The target was a DUF3892 domain-containing protein from a Betaproteobacteria bacterium, and the sequence used may represent just one domain of it.

Target sequence: MSARRIKAVRTRRLKGNEEVTHLGEGPGSGYRWLSVREVIRAIEAGERFYIEAGSESLLLSVQKASDGRKSLAVGFEPSAELLLTLPRDPG

The site combined strand residues, including Arg48, Tyr50 and Glu56 through Leu59, with loop residues near the N-terminus and around Phe76. The binder was a helical minibinder of 94 residues.

Starting binder: SRVSRAEVRRLFERYFGGDPARFRERVMRLLVEEAGVPPEEARRALRIVESGFDSLPPELFRELLRALASGDVDAVIRAVRRIQEAHREAVRAR

Predicted structure:
Amino acid sequence: MSARRIKAVRTRRLKGNEEVTHLGEGPGSGYRWLSVREVIRAIEAGERFYIEAGSESLLLSVQKASDGRKSLAVGFEPSAELLLTLPRDPG
Amino acid sequence: SRVSRAEVRRLFERYFGGDPARFRERVMRLLVEEAGVPPEEARRALRIVESGFDSLPPELFRELLRALASGDVDAVIRAVRRIQEAHREAVRAR
Repeated sequence: MSARRIKAVRTRRLKGNEEVTHLGEGPGSGYRWLSVREVIRAIEAGERFYIEAGSESLLLSVQKASDGRKSLAVGFEPSAELLLTLPRDPG
Repeated sequence: SRVSRAEVRRLFERYFGGDPARFRERVMRLLVEEAGVPPEEARRALRIVESGFDSLPPELFRELLRALASGDVDAVIRAVRRIQEAHREAVRAR
């Protein structure tokens, strides 16, 4: 149906790389924090999520690696770079 | 009958070798060089198309892939616009 907006991210460093661990979702004044796994499961259940990147709204999808590991993507690319442009603090 | 994601992926493999770069190049060529769409507008449309490829209804992407394979510019424009409309409906403007 209608997509849920991701407004912010939480990250951690892993082996020198910044990695998204949670996504901040919600309309209005409050954020709801969802783990990456929770968002993946929601997408697989038929829910849609999007981010704002510049003037564009971009839908998230799930990619599955050859070893079965799942990750969030935007279009044909892993989403990490775009997600890392989001605020860490909901403001 | 319903269009499946598997069918869309088979067409993507068949027409473009499953290669996003070949897909992007073909879309940009048809929109910009053949249809005369301004390049920045075509890039925005392509970003929306790509972001919805695995999320929006697969019949939209079967239509687009078939139009791209045939080189029918008017069909490509129609397919892209239908995807943009579905995208707008999915990401409510609020």

All structures and outcomes here came from computation and the scoring of modelled interfaces, and none from experiment. Each design was made from, and compared with, the best one so far, called the incumbent.

The first design changed binder Arg44 to Glu and Ser51 to Asp, both in helix 3. Arg44 had rested against target Glu56, while Ser51 had touched Leu58 and Leu59 and hydrogen-bonded to the Leu59 backbone. The result was a large predicted loss, with no reliable placement of the binder. Glu44 may have repelled Glu56, and Asp51 may have been costly to bury beside leucines, but the two effects could not be separated.

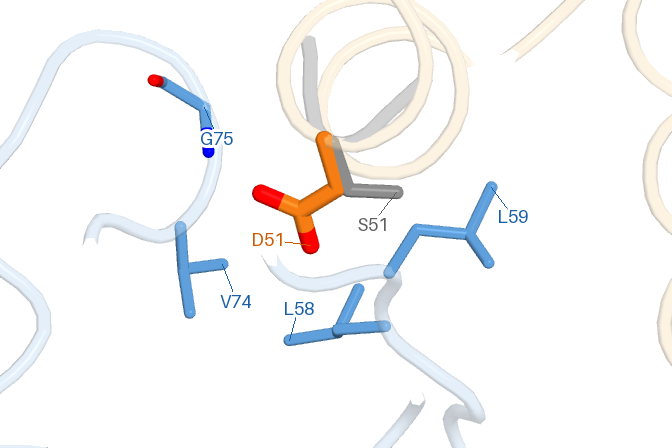
Ser51 to Asp, overlaid on the earlier pose near target Leu58, Leu59, Val74 and Gly75, with the old side chain gray, the new one orange and target residues blue. These views use one predicted model apiece and draw its polar contacts as dashes; the text counts only contacts that most of the models share.

In helix 5 of the binder, Val91, which lay against target Tyr50 and Ser57, was mutated to Pro. This design was far inferior by the score, and its position on the target was uncertain. Proline lacks a backbone amide hydrogen and probably distorted this end of the helix.

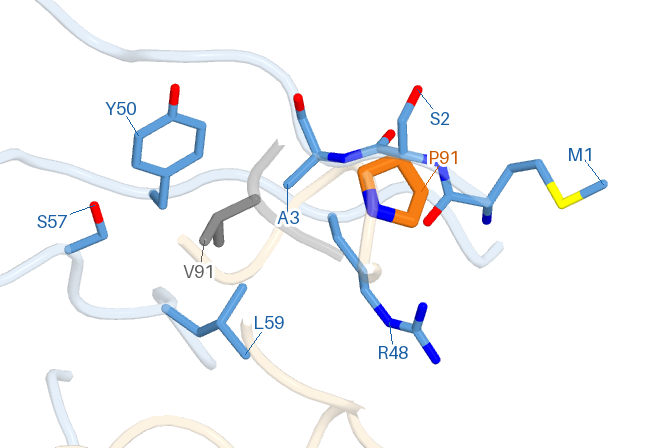
Val91 to Pro, overlaid on the earlier pose near target Ala3, Tyr50, Ser57 and Leu59.

Binder Asp54, a loop residue that only grazed target Ser61, was changed to Lys. The design was predicted to bind better and became the incumbent. Lys54 settled against Ser61, although its neighbor Ser55 lost its contact with target Leu59 and its hydrogen bond to the Leu60 backbone. The longer side chain or the reversed charge may have helped.

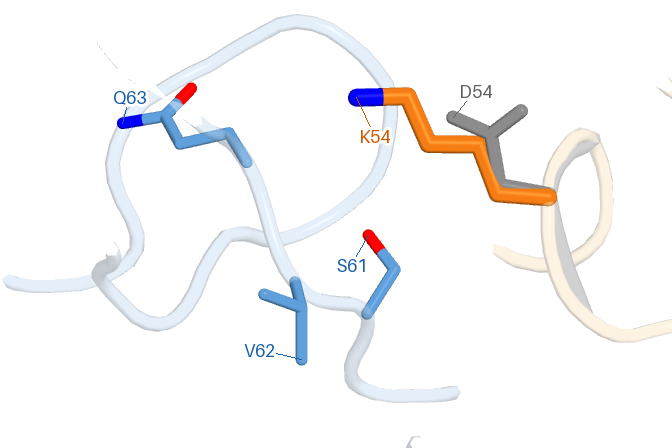
Asp54 to Lys, with target Ser61, Val62 and Gln63.

Arg94 to Tyr altered the binder's C-terminal residue, which brushed target Ser2. Predicted binding was essentially unchanged, and the incumbent stayed. Tyrosine made equally little contact with Ser2, suggesting that this position contributed little.

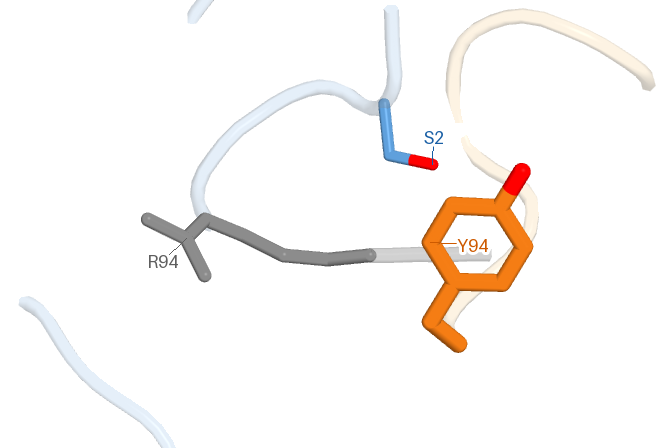
Arg94 to Tyr beside target Ser2, with the old binder overlaid on the new pose.

Phe12 to Val came next, in helix 1, where the binder's ring had leaned on target Phe76. The mutant was a much poorer predicted binder and could not be placed with confidence. Valine was probably too short to fill the space left by the ring, either against Phe76 or between the binder's own helices.

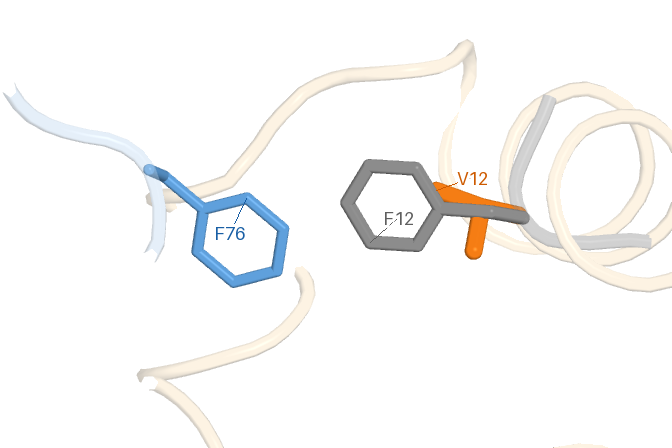
Phe12 to Val, overlaid on the earlier pose beside target Phe76.

Another design paired Arg47 to Tyr with Val91 to Tyr. Binder Arg47 had lain against target Glu56 and formed a salt bridge with it, and Val91 had touched Tyr50 and Ser57. The pair was predicted to bind far worse, and no dependable complex emerged. Losing the charge pair, crowding position 91, or both could have been responsible.

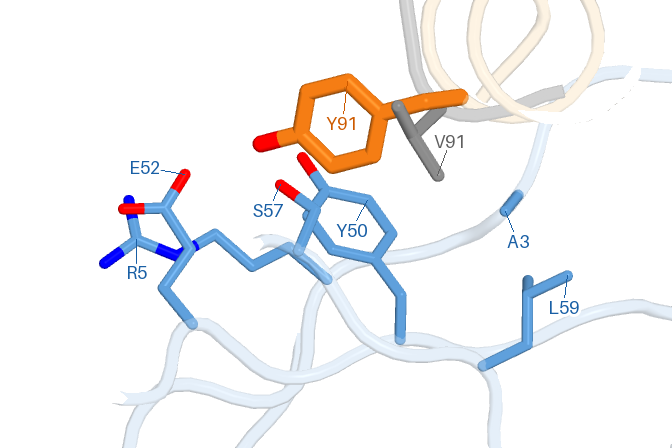
Val91 to Tyr, overlaid on the earlier pose near target Ala3, Tyr50, Glu52, Ser57 and Leu59.

Binder Ala90, in helix 5, shared a backbone-to-backbone hydrogen bond with target Ala3 and was mutated to Gly. A large predicted loss followed, with the binding mode left unresolved. Glycine can make the same bond, so the likelier causes were added flexibility or the absence of a side chain to fill space.

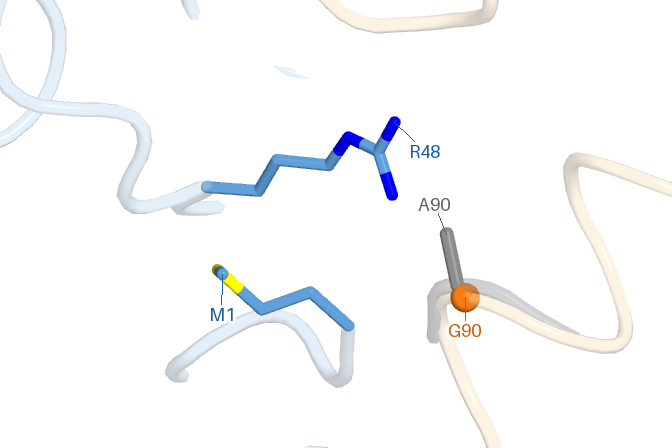
Ala90 to Gly, overlaid on the earlier pose near target Met1 and Arg48.

Val91 to Leu lengthened the binder side chain facing target Tyr50 and Ser57. The design was inferior by the score and was set aside. Leu91 touched the same residues, and binder Ala90 now reached target Arg48, so the contacts alone did not explain the loss. Leucine's shape may have fitted less comfortably than compact valine.

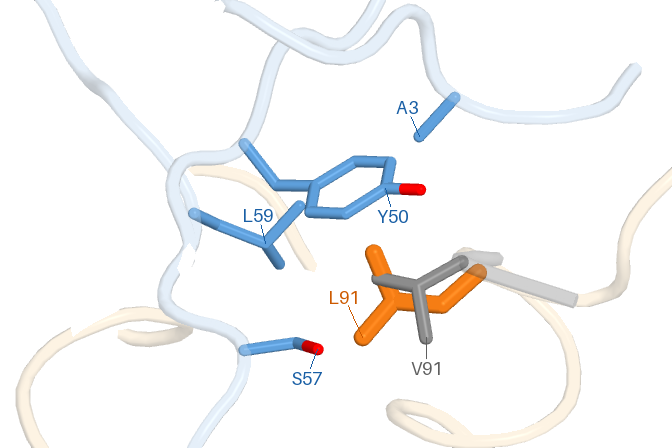
Val91 to Leu, with target Ala3, Tyr50, Ser57 and Leu59.

Glu50 to Ser and Ser55 to Val were then made together. Binder Glu50, in helix 3, had touched target Phe76, and Ser55, in the following loop, had a backbone hydrogen bond to target Arg48. This was a predicted gain, and the design replaced the incumbent. Ser50 still met Phe76, while Val55 gave up the hydrogen bond and nestled against Arg48, Leu59 and Ser61. Added nonpolar packing at 55 and removal of a charge beside the aromatic ring were both plausible causes.

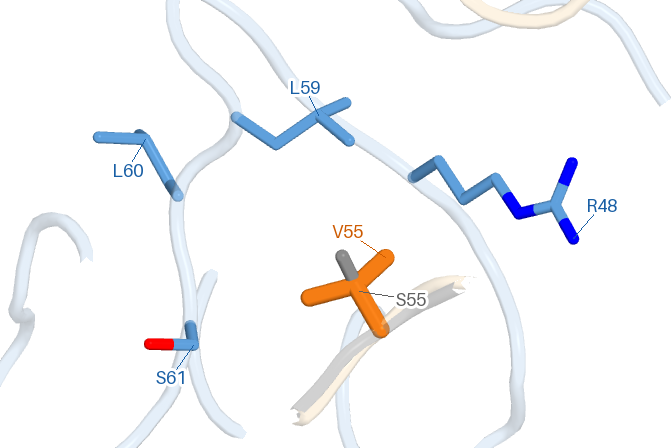
Ser55 to Val, with target Arg48, Leu59, Leu60 and Ser61.

Val91 to Thr placed a hydroxyl on the binder side chain next to target Tyr50 and Ser57. The score was about level, so valine was retained. Thr91 kept those contacts and also reached Leu59. Threonine shares valine's size and beta-branching, and its contrast with leucine suggested that shape mattered more here than hydrophobicity.

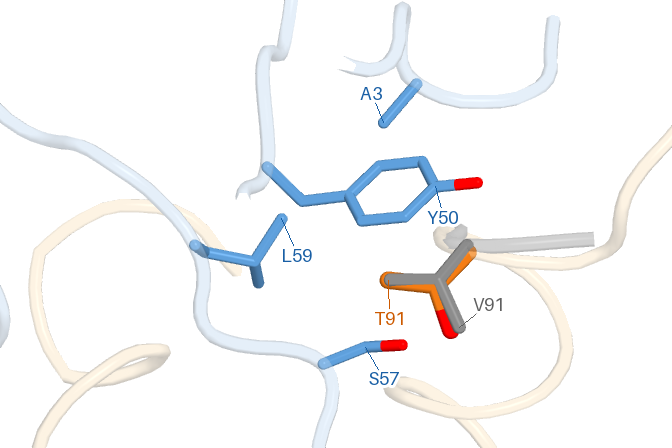
Val91 to Thr, with target Ala3, Tyr50, Ser57 and Leu59.

The next design combined Glu13 to Arg with Val55 to Ser. Binder Glu13, in helix 1, had no consistent target contact, whereas Val55 sat against Arg48, Leu59 and Ser61. It was a poorer predicted binder and was dropped. Arg13 also stayed clear of the target, and Ser55 regained the hydrogen bond to Arg48 but lost valine's packing. This pointed toward position 55 as the cause, though an indirect effect of Arg13 remained possible.

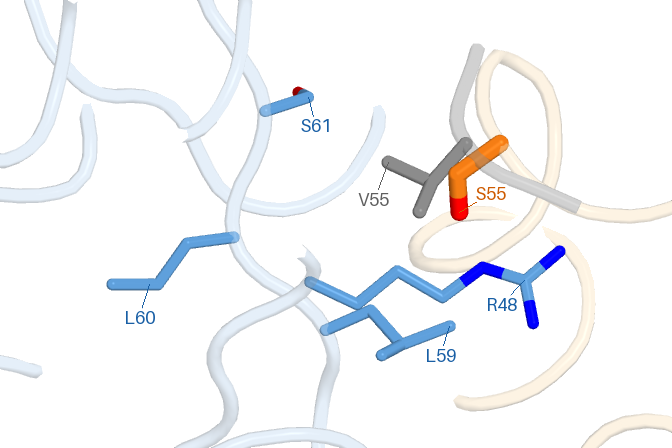
Val55 to Ser, with target Arg48, Leu59, Leu60 and Ser61.

Ala90 to Val enlarged the binder residue whose backbone bonded to target Ala3. The design was superior by the score and became the incumbent, carrying Ser50, Lys54 and Val55 with it. Val90 preserved the hydrogen bond and added side-chain contact with Ala3 and Arg48. Together with the glycine result, this suggested a small space that rewarded nonpolar filling.

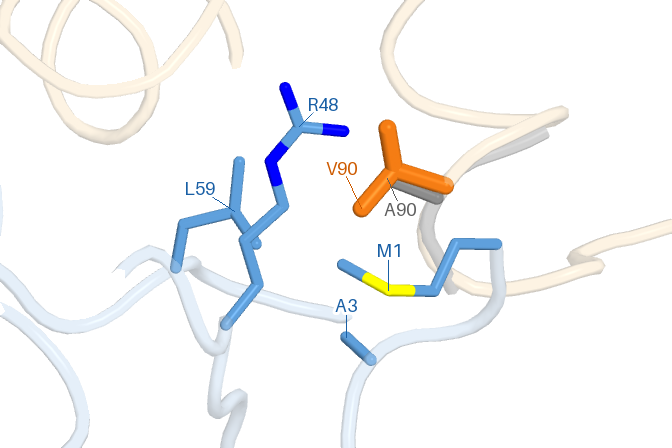
Ala90 to Val, with target Met1, Ala3, Arg48 and Leu59.

Pro20 to Ile was tried alongside Val55 to Trp. Binder Pro20, in helix 2, had touched target Phe76, and Val55 had covered Arg48, Leu59 and Ser61. The design was predicted to bind much worse. Ile20 still touched Phe76, and Trp55 met Ile43, Arg48 and Leu59 and hydrogen-bonded to the Leu60 backbone. Binder Ser50 gained a hydrogen bond to the Phe76 backbone, and Val91 reached Leu59. However, binder Phe12 and Phe23 both came away from Phe76, and Ser51 no longer packed against Leu59. Either larger side chain may have shifted the binder, trading established packing for less useful contacts.

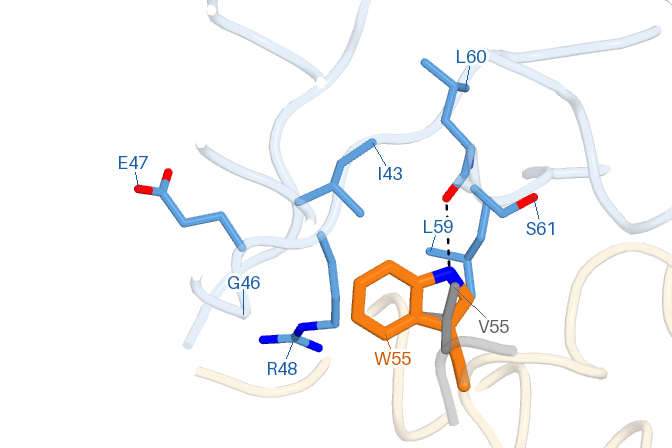
Val55 to Trp, with target Ile43, Arg48, Leu59, Leu60 and Ser61.

Arg9 to Glu reversed a charge in binder helix 1, at a position with no lasting target contact. There was no appreciable predicted change, and the incumbent stood. Glu9 likewise made no steady contact. Binder Lys54 lost touch with target Ser61, hinting that this contact was not the whole reason for lysine's earlier benefit.

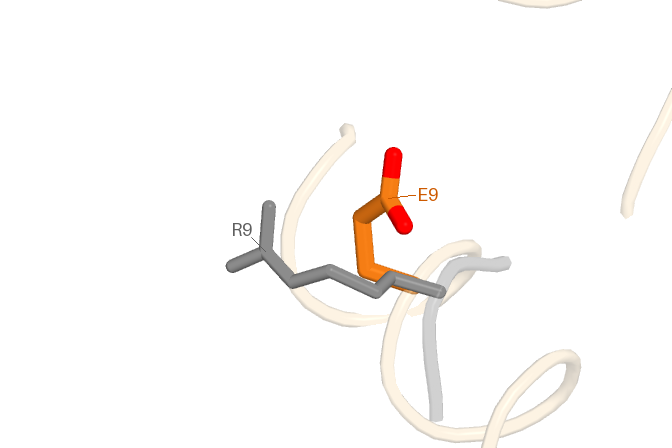
Arg9 to Glu, with no target residue close enough to be drawn.

Binder Phe23, in helix 2 and in contact with target Phe76, was mutated to Asn. The design was far inferior by the score and yielded no trustworthy pose. A small polar amide was presumably a poor substitute for a ring in this nonpolar cluster, and the binder's own core may also have suffered.

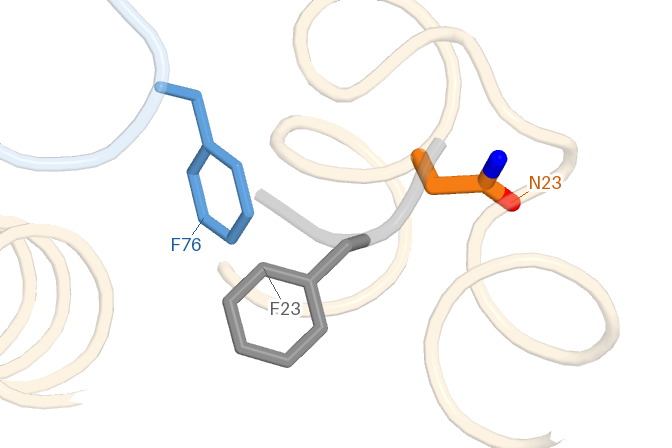
Phe23 to Asn, overlaid on the earlier pose beside target Phe76.

Glu89 to Ile changed a residue in binder helix 5 that had no regular contact with the target. It brought a large predicted loss and left the docking uncertain. Interface contacts offered no explanation, although an effect on the helix that carries His87, Val90 and Val91 was conceivable.

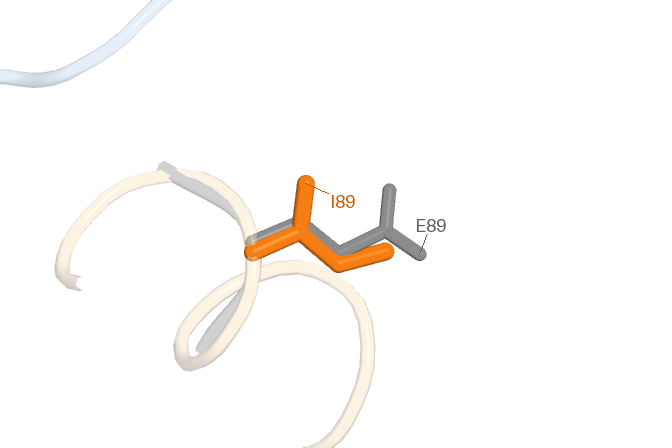
Glu89 to Ile, overlaid on the earlier pose, with no target residue close enough to be drawn.

The best design overall carried Glu50 to Ser, Asp54 to Lys, Ser55 to Val and Ala90 to Val. It was a far better predicted binder than the starting design, and its interface was modelled with confidence.

Final binder: SRVSRAEVRRLFERYFGGDPARFRERVMRLLVEEAGVPPEEARRALRIVSSGFKVLPPELFRELLRALASGDVDAVIRAVRRIQEAHREVVRAR

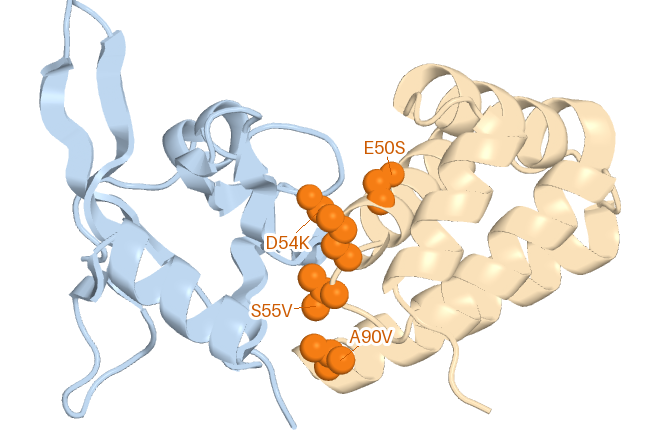
The whole final complex, with the target pale blue, the binder pale orange and the side chains that differ from the start shown as orange spheres.

Against this target, the predictions favored a nonpolar cluster around Phe76, with aromatic rings at binder positions 12 and 23, supported by Pro20, Ser50 and Phe53. Binder Arg44 and Arg47 faced target Glu56, and Arg24 paired with Glu77, although none was tested alone. Along the target's strand, binder Ser51 and His87 supplied hydrogen bonds to the backbone, and Leu56 lay against Leu59. Lysine was preferred to aspartate at binder position 54.

Near target Arg48, Tyr50 and Leu59, the predictions favored compact, branched side chains on the binder: valine at 55 and 90, and valine or threonine at 91. They disfavored replacing Phe12 or Phe23 with smaller residues, glycine at 90, proline or leucine at 91, and isoleucine at 89, even though that position lay outside the interface. Acidic residues at 44 and 51, tyrosines at 47 and 91, and Ile20 with Trp55 were also best avoided, with the caution that each was judged only as a pair.